User: The target is a TlpA family protein disulfide reductase.

Target sequence: MKLQSICLAASLFLLTISNAFAEQKASSNTPSNIVPDWQLTMQNGEPINWKMFEGKPVILHFWATWCPYCKRLQPKLVELVEKHPEVVLVGISFNEDEDAKPQDVLAERGYTFKTAVNGEEAVRKFGVSGTPTTFFIKRNGEAIFKYTSSDIKDPRLLKATQVIAEK

Starting minibinder: DDEEDRQEFLRELKEEIERMERMLRRLEAIGAAEGIDLDEEDVSGVSPEAAAIMQTYRKLRARRLKFRYDYFELAAQ

In silico complex, binder last:
């Protein structure tokens, strides 16, 4: 948490330039918050891709098995979709150490949500810079909230889930 | 409650730091045995195998440093 704060403080002096670059990058990506398409693989070799979730509200969770902040956040994400069963929780694991088994790790933690592995394609397309990064995506594919923290008491987590659950 | 959550997270950070330290020691031993300069950032002149080791070492050093900083900051509260 505090290392993020130090990085943010250093980024404040670069933010006047970075904000200009971010504005240019945003205008060069898409004109809206519609999430990009992605095609990945699960640990068992089966395909998993964005098209499978079109028309559904999605919590898209970028994570890694070695990430303690991800481990802290995951029980909250599971709780949110238990309260809103129309919302799909799906993971994209990336930046793993060799021989990582992300789906097995979720099962060991008691979770059944699916995760892609080797998610670097989606990391690039979404502009993900670290773990956890969690997107809250409406049925129309619009990401309305990007969460890069692991504070499970943040009221925005429930609010974003409720918003994307709306028809 | 909040103190229990903080102590549990400190334990998880410490466990992951220790795992990374074991991996770093293993990579350091490989680098010494195979003559790989693990501190070199530029991999353009080395074999793909050596480049993978050097890049993995750099990633793990940075991750461990971040988690050690987080541990100190959280433990100081």

All structures and binding outcomes here are predicted rather than measured.

The first candidate swaps L to M at position 60, in the binder's second helix, where leucine grazes the target's D97. How does it fare?

Expert: It comes out behind the starting design in the prediction. Methionine also just grazes D97, while the binder's M23 and E16 lose their contact with that residue. Losing M23's packing may be the cost. The starting design remains the baseline.

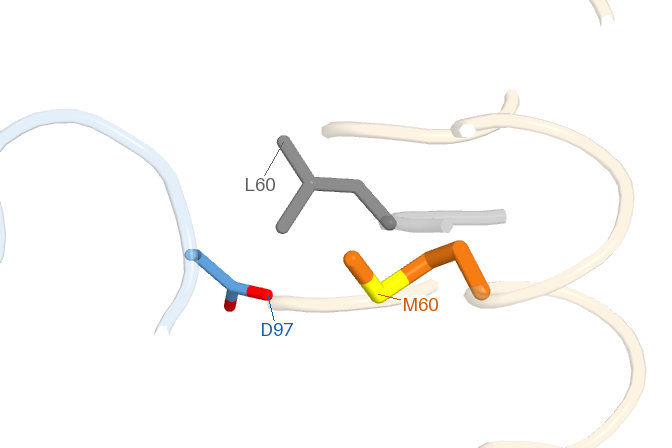
L to M at position 60 is shown near target D97, with the old side chain gray, the new one orange and the target blue. These views use one predicted model apiece and draw its polar contacts as dashes; the text counts only contacts that most of the models share.

User: What about F to L at position 9, in the first helix? The phenylalanine rests against target P68, Y69 and R72.

Expert: Predicted binding is stronger, and this becomes the baseline. Leucine keeps P68 and Y69 but gives up R72. A smaller nonpolar side chain may fit against the two rings more comfortably.

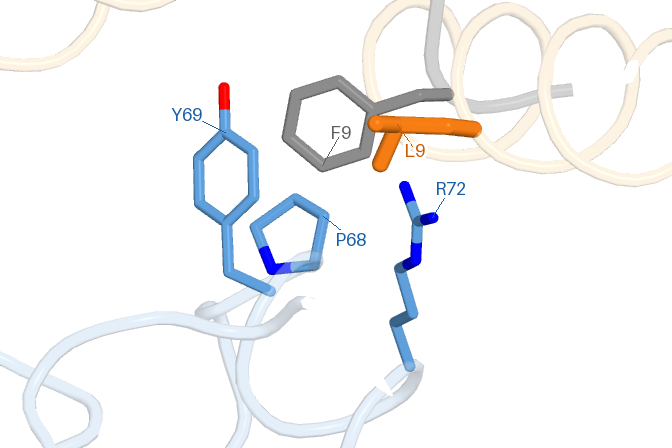
F to L at position 9 is shown with target P68, Y69 and R72.

User: In the second helix, binder R63 lies against target W66 and forms a salt bridge with D97. What does R to E at position 63 do?

Expert: This candidate is expected to be a much weaker binder. No reliable bound arrangement emerges, plausibly because the swap puts a negative charge opposite the negative D97.

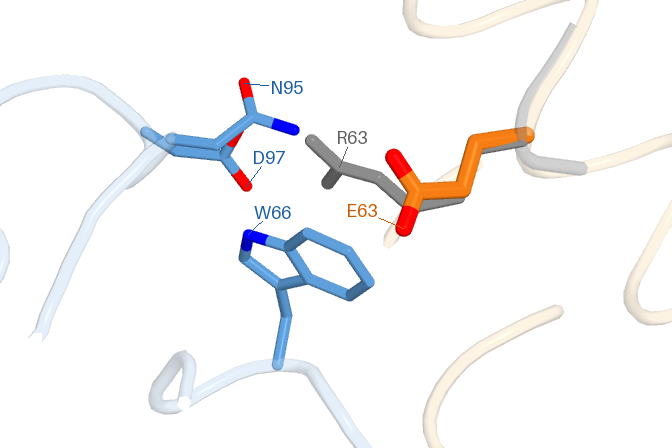
R to E at position 63 is overlaid on the baseline pose beside target W66, N95 and D97.

User: And E to D at position 12? That first-helix glutamate touches target K71 and pairs with its charge.

Expert: It comes out ahead in the prediction, so D12 joins L9 in the baseline. Aspartate keeps both the packing and the salt bridge. A shorter acid may hold the lysine with less flexibility, though the unchanged contacts don't explain the gain.

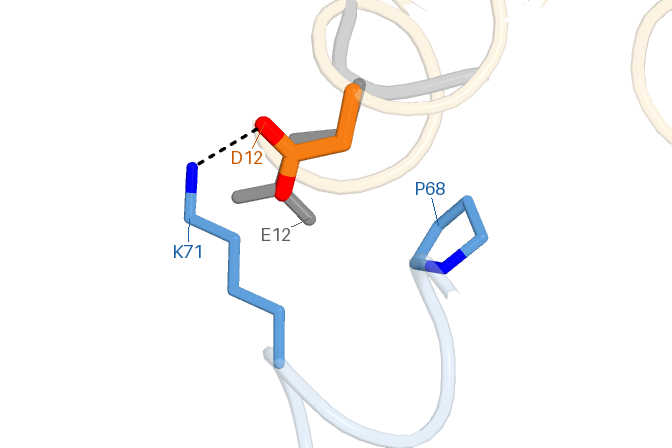
E to D at position 12 appears with target P68 and K71.

User: Binder D70, in the second helix, hydrogen-bonds to target Y69. How about D to K at position 70?

Expert: Predicted binding is weaker, so D70 stays. Lysine leans on Y69 without the hydrogen bond, suggesting that this tyrosine is better served by an acceptor for its hydroxyl.

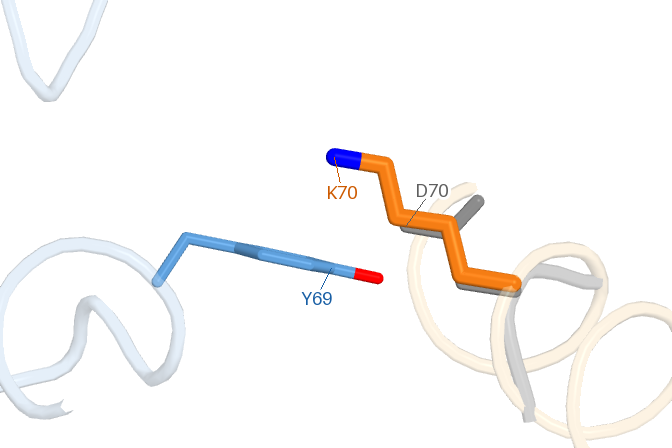
D to K at position 70 is shown beside target Y69.

User: Suppose K to R at position 59 comes with R to Y at position 63. In the baseline, K59 brushes target N95, E96 and D97, while R63 engages W66 and D97.

Expert: The pair falls far behind in the prediction. The binder shifts, its R59 only skims N95, and its M23 leaves D97. Tyrosine still meets W66 but cannot form the salt bridge, a likely cause, though the two swaps aren't separated here.

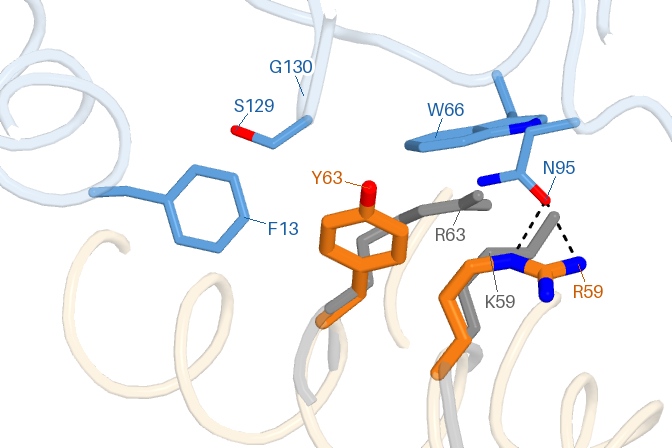
K to R at position 59 and R to Y at position 63 appear near target W66 and N95, with the old binder overlaid on the new pose.

User: What about R to L at position 63 alone, replacing the arginine that contacts target W66 and D97?

Expert: Predicted binding is far weaker, and the binder has no dependable placement. Leucine brings no opposing charge or repulsion, so simply losing arginine's interactions seems enough to do the damage.

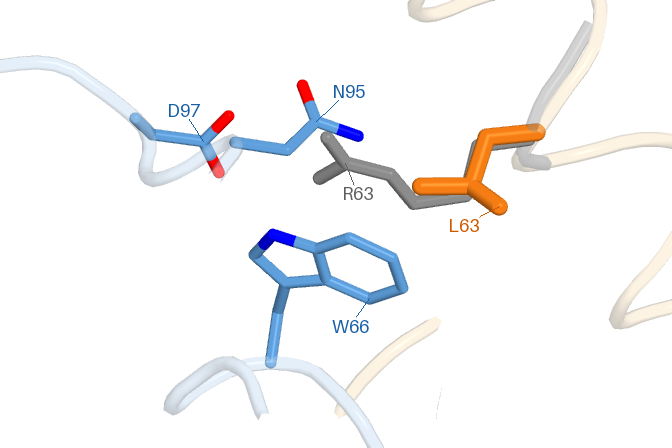
R to L at position 63 is laid onto the baseline pose with target W66, N95 and D97.

User: Another candidate combines D to E at position 2 and E to F at position 16, both in the first helix. D2 forms a salt bridge with target K153, and E16 sits against target W66, near the like-charged D97. What happens?

Expert: It is expected to be a much weaker binder. Phenylalanine reaches target W66, P68 and K71, but the pose moves. Binder E2 hardly meets K153, which pairs with binder D5 instead. The binder's L9 also loses P68, and its R19 loses a salt bridge to D97. The bulky ring may displace these contacts, but neither swap is isolated.

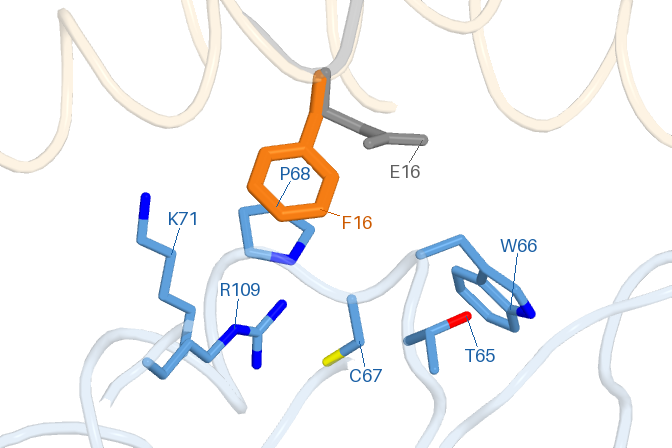
E to F at position 16 appears near target W66, P68 and K71, with the old binder overlaid on the new pose.

User: How about R to H at position 19 with R to I at position 63? The arginines, one on each helix, both pair with target D97, and R63 also touches W66.

Expert: This comes out far behind in the prediction, without a trustworthy bound structure. Removing both positive partners of D97 is the probable reason, though each swap's share is unknown.

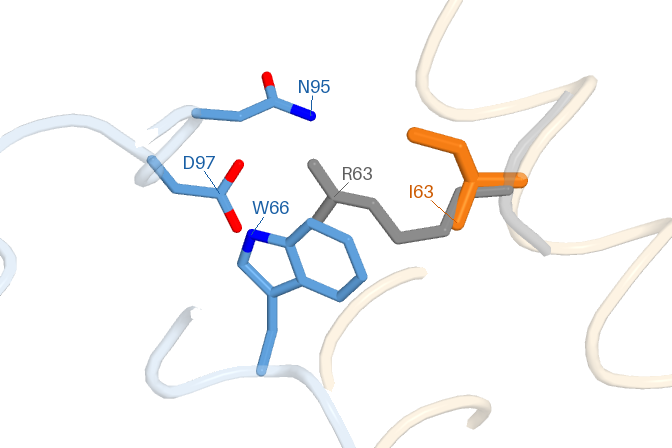
R to I at position 63 is superimposed on the baseline pose near target W66, N95 and D97.

User: And R to M at position 63, again at the contact with target W66 and D97?

Expert: Predicted binding is much weaker, and no convincing pose results. Methionine is long and flexible but uncharged, which suggests that reach cannot substitute for arginine's charged tip. R63 stays.

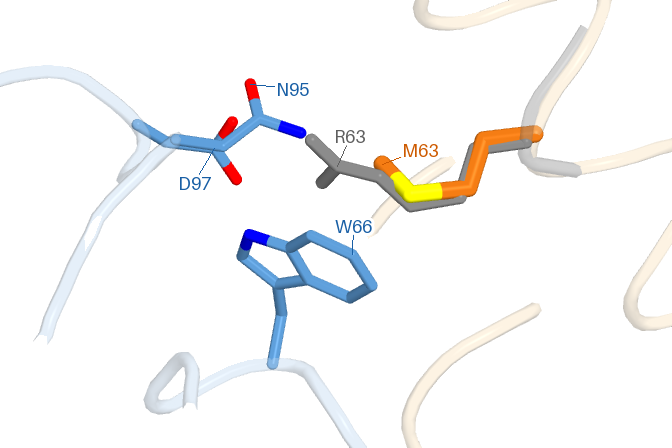
R to M at position 63 is placed on the baseline pose with target W66, N95 and D97.

User: What does T to A at position 56 do? This second-helix threonine has no consistent contact with the target.

Expert: Predicted binding is essentially unchanged, and the baseline stands. Alanine also stays clear of the target, so there is probably little to gain or lose.

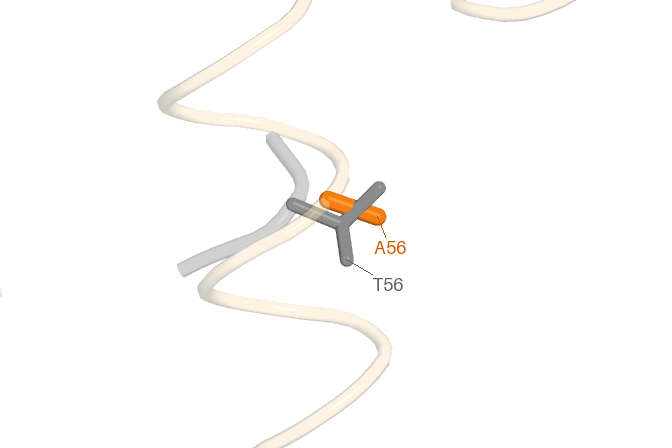
T to A at position 56 is shown with no target residue close enough to draw.

User: Consider E to R at position 8 with F to A at position 72. They lie on the binder's first and second helices, and neither steadily touches the target.

Expert: This candidate is expected to be a stronger binder, and both swaps enter the baseline. Neither new residue makes a lasting contact, but the pose shifts and binder D5 gains a salt bridge with target R72. The benefit appears indirect and can't be assigned to either swap.

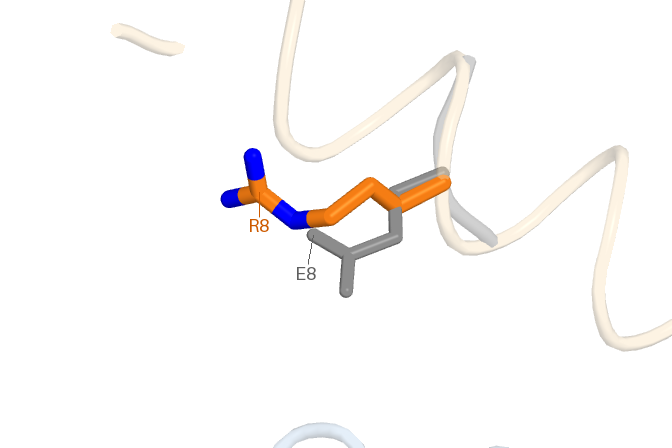
E to R at position 8 is shown without any target residue in drawing range.

User: What about E to L at position 16, where the glutamate rests on target W66 close to D97?

Expert: It lands far behind in the prediction. Leucine contacts target W66 and P68, but binder R19 loses its bridge to D97, as in the candidate carrying F16. Despite the nearby like charge, glutamate may help hold R19 in place.

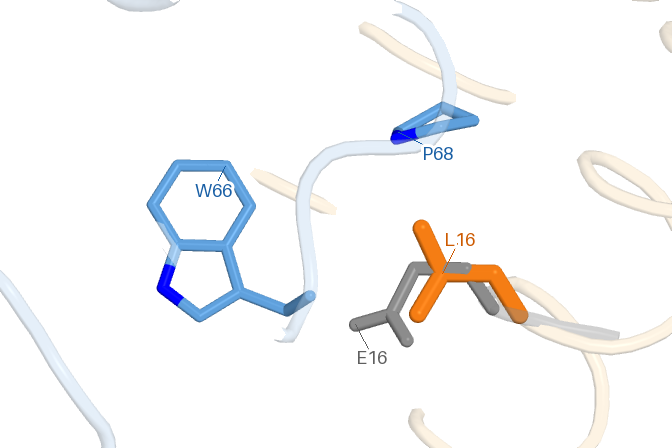
E to L at position 16 appears with target W66 and P68.

User: How does T to L at position 56 fare with L to E at position 65? Neither second-helix residue has a regular target partner.

Expert: The prediction puts it about level with the baseline, which is kept. Both new side chains remain off the interface. Binder D70 adds packing against target Y69, apparently to little effect.

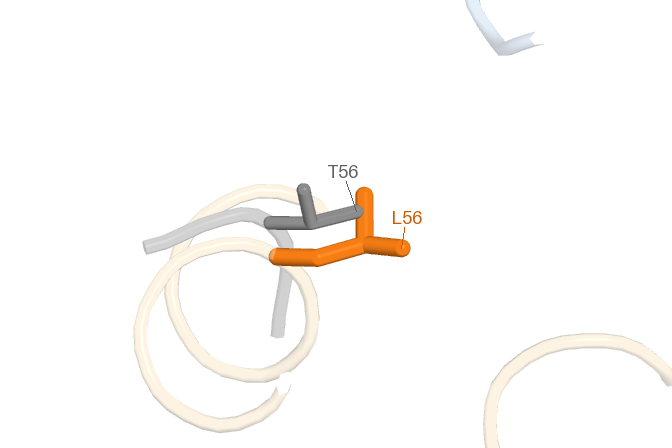
T to L at position 56 is shown with no target residue near enough to include.

User: And D to Y at position 2, where the aspartate pairs with target K153?

Expert: Predicted binding is about the same, so D2 stays. Tyrosine only brushes K153, suggesting that this salt bridge near the binder's end contributes little.

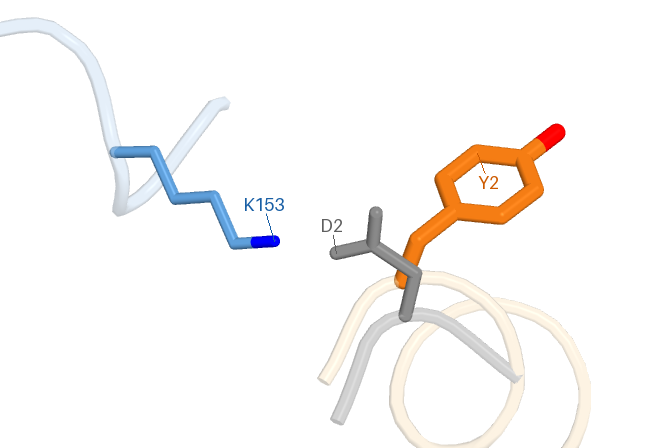
D to Y at position 2 is shown beside target K153.

User: Which design is best overall?

Expert: It carries E to R at position 8, F to L at position 9, E to D at position 12 and F to A at position 72. Its predicted binding is far stronger than the starting design's, with a confidently modelled interface.

Best sequence: DDEEDRQRLLRDLKEEIERMERMLRRLEAIGAAEGIDLDEEDVSGVSPEAAAIMQTYRKLRARRLKFRYDYAELAAQ

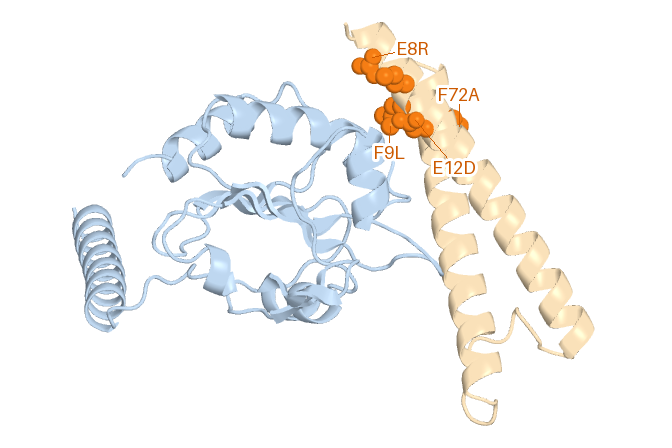
The whole complex shows the target in pale blue and the binder in pale orange, with side chains that differ from the start as orange spheres.

User: What does this target want from a binder?

Expert: The predictions favor arginines at binder positions 63 and 19 facing target D97, with the clearest evidence for R63, which also lies against W66. They favor nonpolar cover over target W66, P68 and Y69, supplied by binder L9, L13 and F67, with leucine preferred to phenylalanine at position 9.

Around that patch, acids suit the target: binder D12 pairs with K71, D5 pairs with R72, and D70 hydrogen-bonds to Y69. Binder M23 rests against target D97 and K59 hydrogen-bonds to N95, though neither is varied alone. Binder positions 2, 56 and 65 appear tolerant.

The predictions argue against replacing the binder's R63, putting lysine at position 70, or trading E16 for a large hydrophobic residue, whose extra packing comes with the loss of a salt bridge to target D97.